The binder covers a mostly helical surface on the catalytic domain of walleye dermal sarcoma virus integrase, part of the Gag-Pol polyprotein. Aromatic and aliphatic side chains lie there among charged ones, and a three-helix minibinder of 65 residues rests across them.

Target sequence: LPSRPFAHLQIDFVQMCVKKPMYALVIIDVFSKWPEIIPCNKEDAKTVCDILMKDIIPRWGLPDQIDSDQGTHFTAKISQELTHSIGVAWKLHCPGHPRSSGIVERTNRTLKSKIIKAQEQLQLSKWTEVLPYVLLEMRATPKKHGLSPHEIVMGRP

Starting binder: SRREELRRDARSATERLIASDGAEESYEDIKAARKIAEKLGNTEFALYLDFMMQFALERIKRENQ

Predicted complex (target, then binder):
Amino acid sequence: LPSRPFAHLQIDFVQMCVKKPMYALVIIDVFSKWPEIIPCNKEDAKTVCDILMKDIIPRWGLPDQIDSDQGTHFTAKISQELTHSIGVAWKLHCPGHPRSSGIVERTNRTLKSKIIKAQEQLQLSKWTEVLPYVLLEMRATPKKHGLSPHEIVMGRP
Amino acid sequence: SRREELRRDARSATERLIASDGAEESYEDIKAARKIAEKLGNTEFALYLDFMMQFALERIKRENQ
């Protein structure tokens, strides 16, 4: 079990469309199920590293573990890129064969479905236009424990 | 009441978003989400976002004094 929010992240790339930006990097905090969705054009380790350095680490700190279903080679490259970019020794555990929980998989599926449905209903040319709505709704929605990702990340008052 | 609960939750959510992104960027993101919620007919979430917009705007006004 993760020791704190954002200590254990699961990442996936999802192809969203054939026009740029073609992909989303989906990052889920395993502890809280808090989602981050970042548009991107490449599915490589450098893209993951750049996004983590820009959008995740400054807000939430250094994670202890990152899961990806793309295998050991990919996670090793992520670790190498992060270590190089940070320039300080940091022990990141990147298992090559993580077991995905059903909740994380359902969260990813829910995010993609919500984005596509809203884009189609509103006839939007860019899928990224719905991201503020989808992210805010997902973060505010209670999960199976009765708590939303927002409530878990922010703590209980 | 449900309205009071939504308002309280929206304040907390807005303060955290502002801590992460700043008040002005947060306001624009909430505003964009509010437009989409309204167009999709998600009226309760649109009300929640209305509260969030109010709190973000209050923060912007304080910061500009």
């Amino acid at each position: 079990l993760p020791s704190r929010p954002f200590a254990h992240l699961q990442i996936d790339f999802v192809q969203m469309c054939v026009k740029k930006p073609m992909y989303a990097l989906v990052i889920i905090d395993v502890f809280s199920k808090w989602p981050e969705i970042i548009p991107c054009n490449k599915e490589d380790a450098k893209t993951v590293c750049d996004i983590l350095m820009k959008d995740i680490i400054p807000r939430w700190g250094l994670p202890d573990q990152i899961d990806s279903d793309q295998g050991t080679h990919f996670t090793a490259k992520i670790s190498q890129e992060l270590t190089h970019s940070i320039g300080v020794a940091w022990k990141l555990h990147c298992p090559g064969h993580p077991r995905s929980s059903g909740i994380v998989e359902r969260t990813n599926r829910t995010l993609k479905s919500k984005i596509i449905k809203a884009q189609e209903q509103l006839q939007l040319s860019k899928w990224t236009e719905v991201l503020p709505y989808v992210l805010l709704e997902m973060r505010a929605t209670p999960k199976k424990h009765g708590l939303s990702p927002h409530e878990i990340v922010m703590g209980r008052p | 009441s449900r309205r009071e609960e939504l308002r309280r939750d929206a304040r907390s959510a807005t303060e955290r978003l502002i801590a992460s992104d700043g008040a002005e960027e947060s306001y624009e993101d909430i505003k964009a989400a509010r437009k989409i919620a309204e167009k999709l007919g998600n009226t309760e979430f649109a009300l929640y976002l209305d509260f969030m917009m109010q709190f973000a705007l209050e923060r912007i006004k304080r910061e500009n004094q």

The structures are computed, and so is every rise or fall in binding; no measurement has confirmed them. Each step mutates the best design so far and is compared with it.

## Step 1: S20L

In the binder's first helix, S20 forms a hydrogen bond with the target's R59. What happens when S20L trades that hydroxyl for a hydrocarbon branch?

Computed binding goes up. The hydrogen bond is gone, but L20 lies against the target's W60, and covering an aromatic ring probably repays the loss. S20L is carried forward.

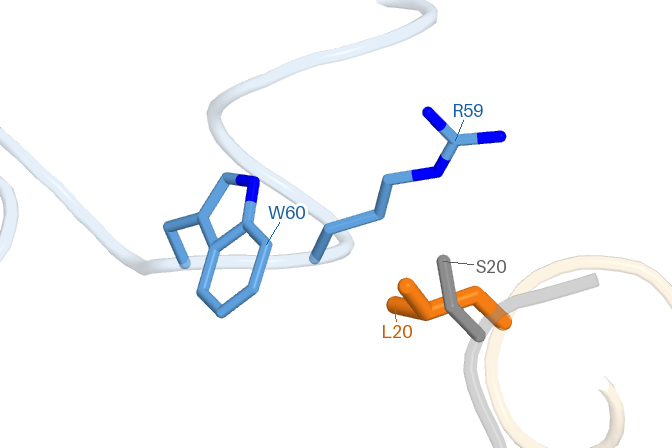
S20L beside target R59 and W60, with the old side chain gray, the new one orange and target residues blue, as in all the close-ups. The close-ups each come from a single predicted structure, whose polar contacts are dashed; the text counts only contacts that most of the models share.

## Step 2: R16L + K39F

Binder R16, in helix 1, rests on target M154, while K39, in helix 2, rests on target L122. Do these nonpolar partners prefer R16L + K39F?

The calculation strongly disfavors the pair and finds no reliable placement for the binder. Arginine and lysine can offer a flexible carbon chain while keeping their charge in water, which the replacements cannot, but either mutation could be responsible.

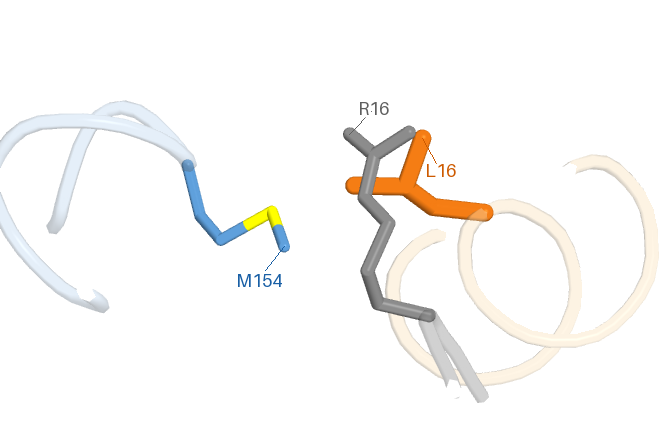
R16L near target M154, overlaid on the earlier design's pose.

## Step 3: K39H + Y48V

K39H puts a small ring next to target L122, and Y48V shrinks the helix 3 tyrosine that covers target A140. How does the complex respond?

Computed binding drops sharply, and the binder's position becomes uncertain. Valine may be too short to reach A140, though the histidine's share of the loss is unknown.

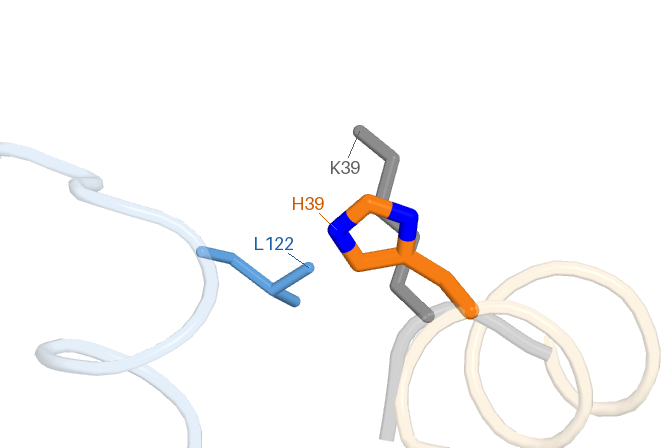
K39H beside target L122.

## Step 4: L20V + I36R

Binder L20 touches target W60, and I36 in helix 2 sits among target L122, V130 and Y133. What should we expect from L20V + I36R?

Together they are predicted to destabilize the complex severely, leaving no dependable binding arrangement. Burying a long, charged arginine among nonpolar groups is likely costly, and the shorter valine may add to that cost.

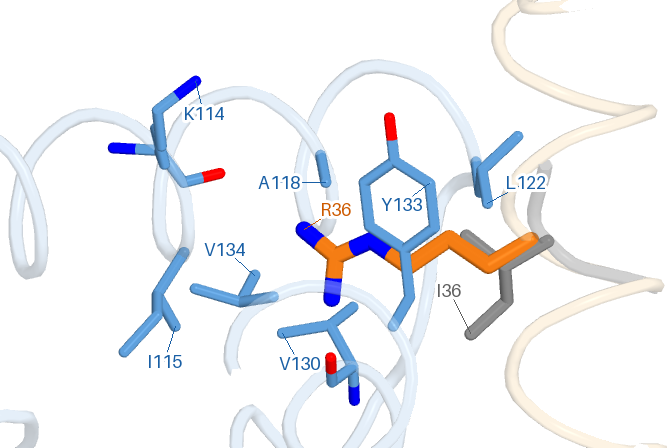
I36R overlaid on the earlier design's pose, with target residues including L122, V130 and Y133.

## Step 5: R8F + F45M

R8 in the binder's first helix has no lasting target contact, whereas F45 in its third meets target Y133, L136 and E137. Does R8F + F45M make better use of these positions?

The calculation heavily disfavors it and cannot place the binder with confidence. Flexible methionine may fill the site less well than a flat ring, although R8F could also contribute.

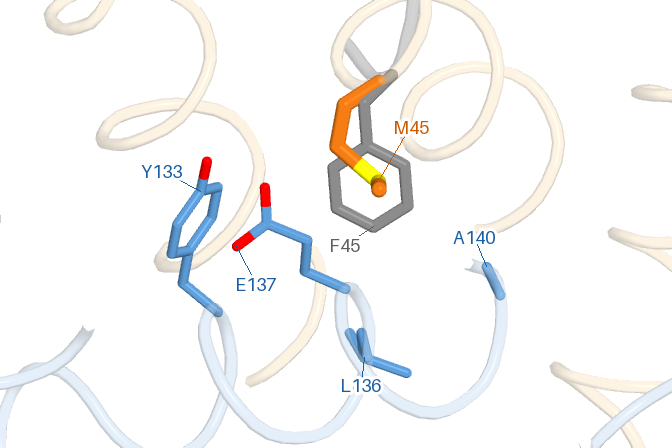
F45M among target Y133, L136, E137 and A140.

## Step 6: S12E + I36V

Binder S12, in helix 1, only grazes target H150, and I36 contacts target L122, V130 and Y133. Which way does S12E + I36V move the prediction?

The pair is predicted to stabilize the complex. E12 lies against target M154 and forms a salt bridge with target R156, while the smaller V36 retains only Y133. The new charge pair is a plausible source of the gain, but neither mutation is tested alone. Both are kept.

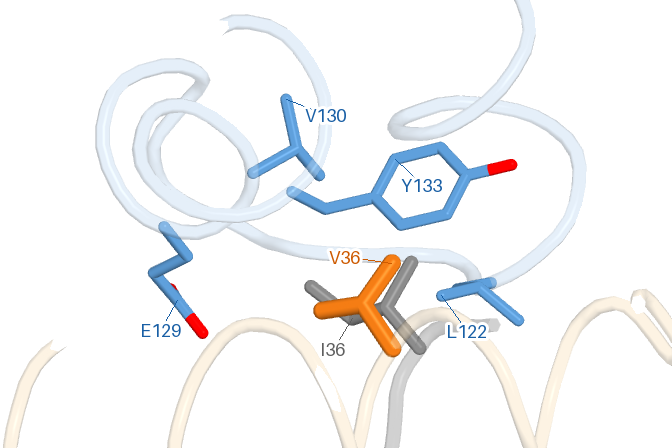
I36V among target L122, E129, V130 and Y133.

## Step 7: R8K + R16W

Binder R8 now sits near the similarly charged R156 of the target, and binder R16 leans on target H150 and M154. What does R8K + R16W do?

Computed binding stays about level. K8 has no persistent contact, and W16 keeps M154 but not H150. Position 16 seems able to hold a large ring, unless opposing effects cancel. The best design so far stands.

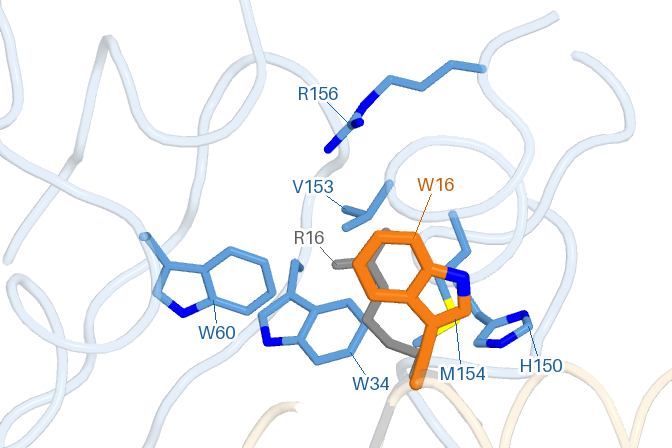
R16W with surrounding target residues, including W34, H150 and M154.

## Step 8: D9T + K39S

In helix 1, binder D9 forms a salt bridge with target R156 but also lies near the negative target E151. Binder K39 still touches target L122. Are the small, neutral side chains of D9T + K39S a better match?

They are strongly disfavored by the calculation, and no convincing complex emerges. Any relief from repulsion may be outweighed by giving up the salt bridge, the reach to L122, or both.

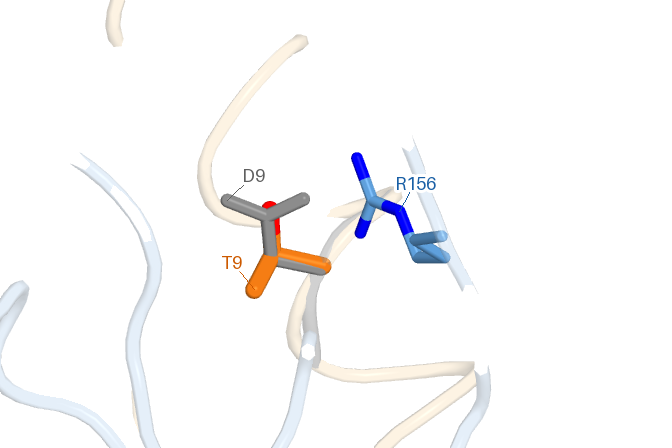
D9T near target R156, overlaid on the earlier design's pose.

## Step 9: D9L + L20V

Binder D9 lies between the target's E151 and R156, and binder L20 now spans target W34, R59 and W60. What follows from D9L + L20V?

Computed binding falls steeply, and the binder shifts. L9 finds no steady partner, V20 keeps only R59, and binder E12 loses its salt bridge to R156. Valine appears too short for the two tryptophans, which fits step 4, though both steps include a second mutation.

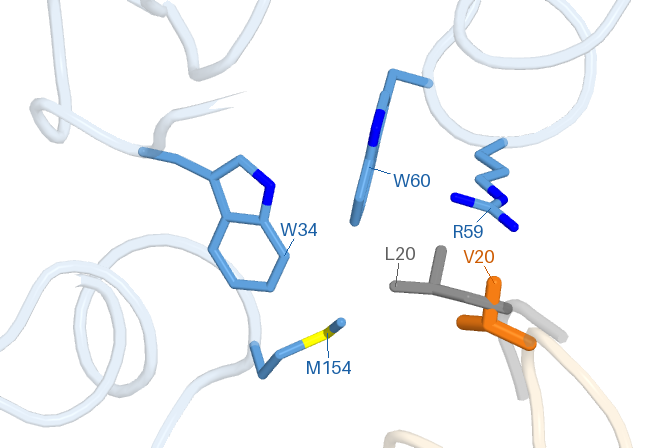
L20V among target W34, R59, W60 and M154.

## Step 10: Y48K

The ring of binder Y48 covers target A140. With Y48K, can a lysine chain do the same job?

This single mutation is predicted to destabilize the complex greatly. K48 makes no lasting contact, and other parts of the interface rearrange. The binder loses the contacts of E12 with target R156, A13 with H150 and L20 with R59, while L20 gains M154 and V36 gains V130. The tyrosine probably helps seat the whole binder, consistent with step 3. It stays.

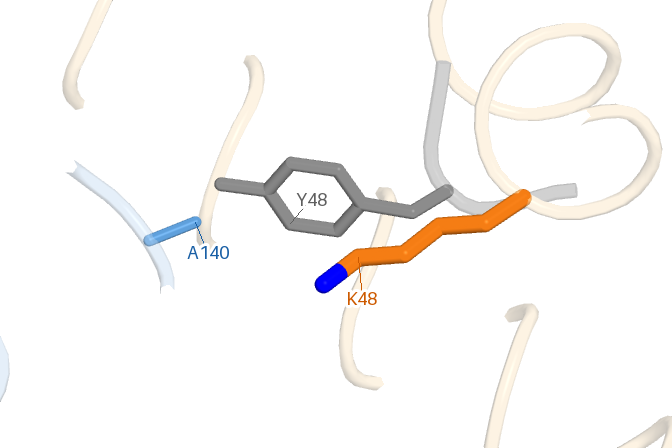
Y48K beside target A140.

## Step 11: R8W

Binder R8 carries a positive charge close to target R156. What is the effect of removing that charge with R8W?

Computed binding goes down. W8 finds no regular partner, and binder L20 exchanges target R59 for M154. These contacts do not clearly explain the decline, but removing a like charge is evidently no guarantee of improvement.

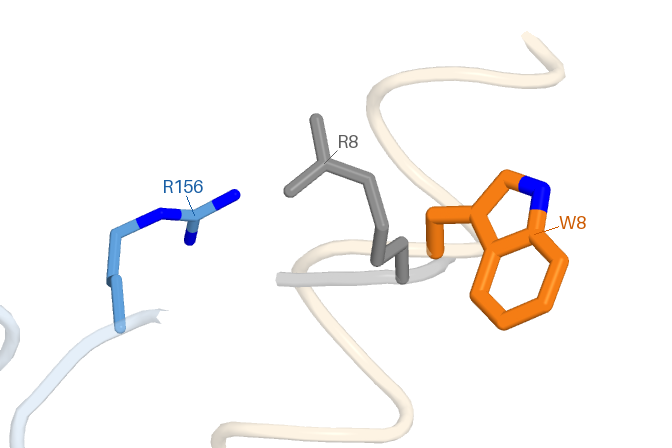
R8W near target R156.

## Step 12: L17E + A33L

L17 in the binder's first helix brushes target L136 and R139, and A33 in its second fits against target P132 and Y133. How does L17E + A33L fare?

The calculation disfavors it by a wide margin and yields no trustworthy pose. Glutamate could in principle pair with R139, but it also brings charge next to L136. Leucine, meanwhile, may be too bulky for the alanine's space.

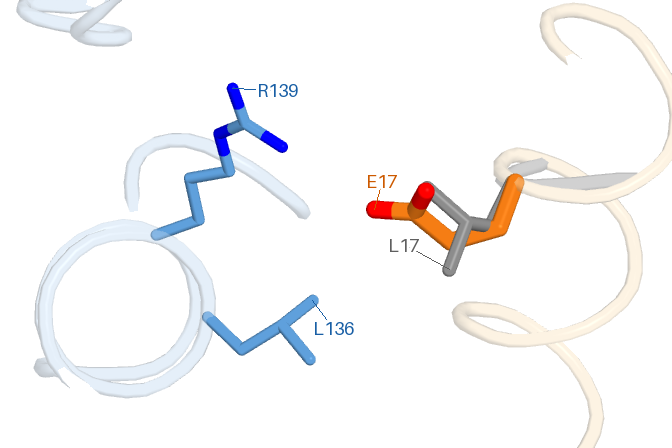
L17E near target L136 and R139, overlaid on the earlier design's pose.

## Step 13: D29E + F45L

Binder D29, in helix 2, makes only slight contact with target P132 and L136, while F45 lies on target Y133, L136 and E137. D29E + F45L preserves the charge of one and the nonpolar character of the other. What comes of it?

A large drop in computed binding follows, with no well-defined placement. As in step 5, loss of the phenyl ring is a reasonable suspect, but D29E cannot be excluded.

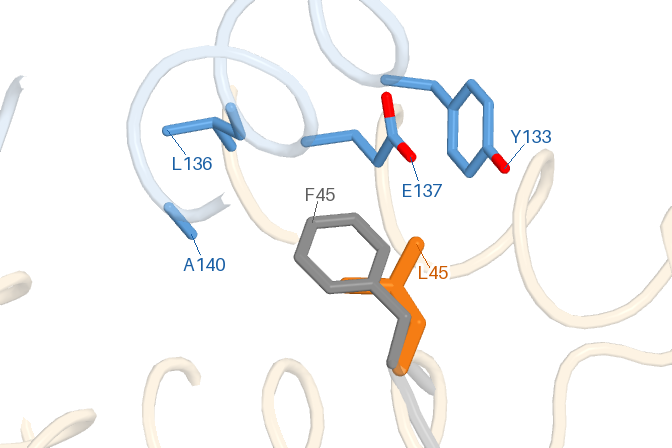
F45L overlaid on the earlier design's pose, among target Y133, L136, E137 and A140.

## Step 14: R16I + F45W

R16I puts a branched side chain where arginine meets target H150 and M154, and F45W enlarges the ring against target Y133, L136 and E137. Does the interface welcome them?

The pair is predicted to be strongly destabilizing, and the binder has no settled position. Position 45 may need phenylalanine's particular shape. Position 16 may also need more reach than isoleucine or leucine offers, since only the large tryptophan has appeared there without a loss.

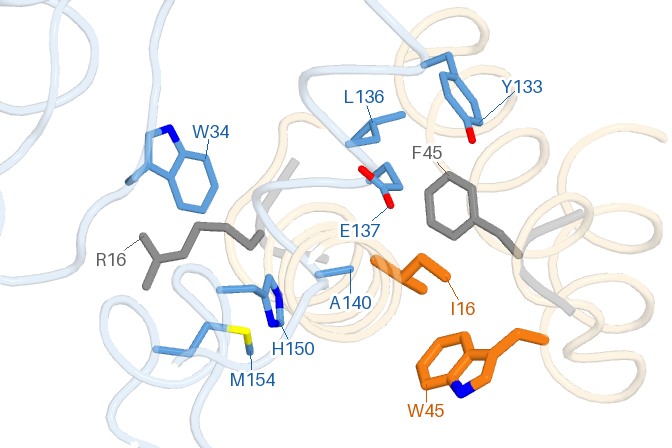
R16I + F45W overlaid on the earlier design's pose, with target residues including Y133, L136, H150 and M154.

## Step 15: D21E + A37N

Binder D21, in helix 1, forms a salt bridge with target R59, and A37, in helix 2, sits against target Y133. What happens when D21E + A37N lengthens both?

Computed binding is much lower, and the docking becomes unreliable. Asparagine may crowd the tyrosine and suits a helix less well than alanine. The longer acid could also disturb the salt bridge.

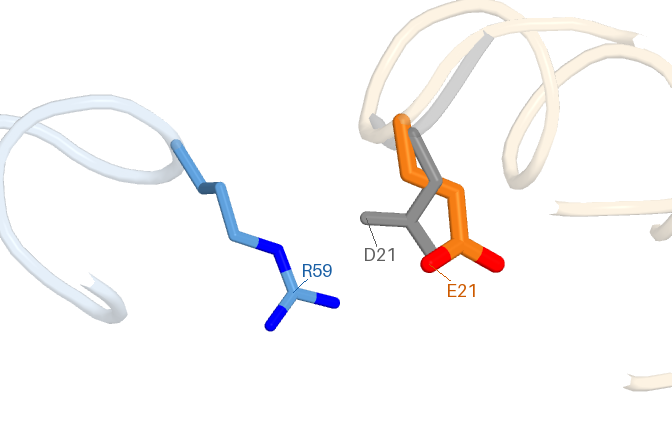
D21E near target R59, overlaid on the earlier design's pose.

## Step 16: A13L + T43D

Binder A13, in helix 1, touches target H150, while T43, in helix 3, has no regular target contact. Where does A13L + T43D lead?

The calculation strongly favors it. L13 reaches target W34 and A140 as well as H150. Binder R16 and L17 gain contact with W34, and binder D9 forms a hydrogen bond with H150, although R16 leaves H150 and the E12 salt bridge to target R156 disappears.

Leucine probably fills space that alanine left open, drawing helix 1 onto W34. D43 makes no steady contact, but an indirect contribution remains possible. Both mutations are carried forward.

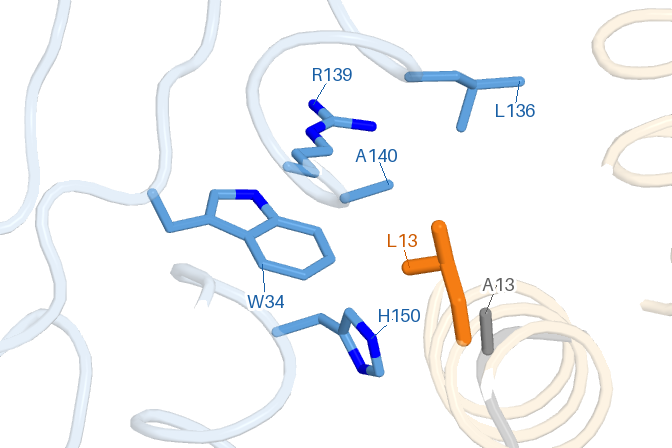
A13L among target W34, L136, R139, A140 and H150.

## Step 17: A33M

Binder A33 lies against target P132 and Y133. Is there room for the longer, flexible side chain of A33M?

The mutation is predicted to destabilize the complex severely, and no credible pose remains. Helix 2 probably approaches the target too closely here for a large side chain, which also fits the result with leucine in step 12. Alanine stays.

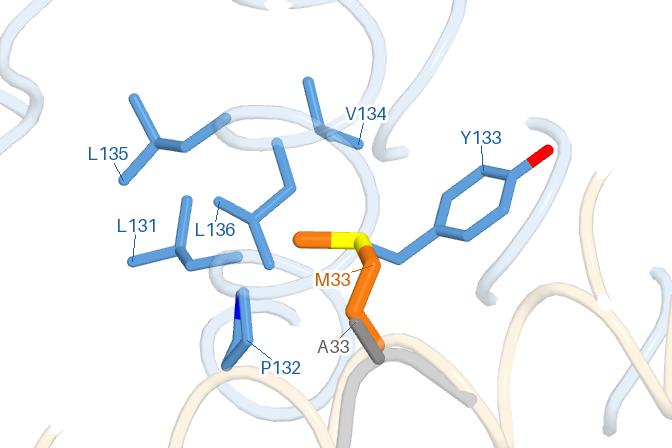
A33M overlaid on the earlier design's pose, beside target residues L131 through L136.

## What the target asks of a binder

The best design overall comes from step 16 and carries S12E + A13L + S20L + I36V + T43D. Its computed binding is far above that of the start, and its interface is predicted with confidence.

Final binder: SRREELRRDARELTERLIALDGAEESYEDIKAARKVAEKLGNDEFALYLDFMMQFALERIKRENQ

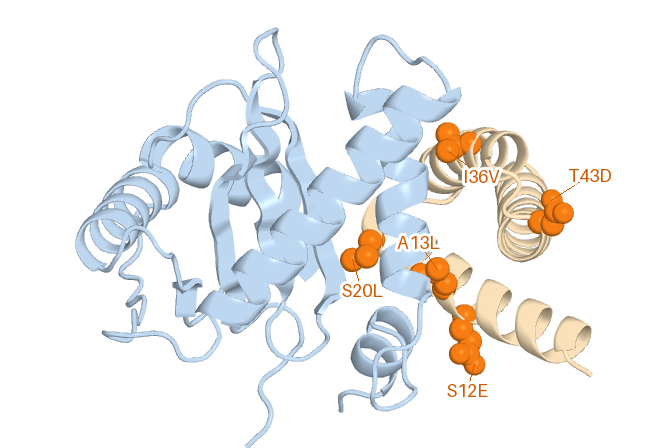
The final complex, with the target pale blue, the binder pale orange and side chains that differ from the start shown as orange spheres.

Along the binder's first helix, the predictions favor leucines at 13, 17 and 20 gathered around target W34, with L13 also reaching A140 and H150, and L20 reaching W60. Polar contacts flank this cluster: binder D9 with target H150, and binder D21 with target R59. Binder E12 rests on target M154, and its earlier salt bridge appears dispensable. Position 16 seems to suit a long or large side chain.

Around target Y133, the favored design keeps alanines at binder positions 33 and 37, a modest nonpolar residue at 36, L40 alongside, and a hydrogen bond from loop residue N42. Binder K39 reaches target L122. In helix 3, the predictions favor keeping F45 against target Y133, L136 and E137, and Y48 over target A140.

Single mutations give the clearest computed warnings: avoid methionine at binder position 33, lysine at 48 and tryptophan at 8. Charge at 17 or 36, valine at 20, and replacements for D9, K39 or F45 are disfavored too, but only in pairs, so those cautions are less certain.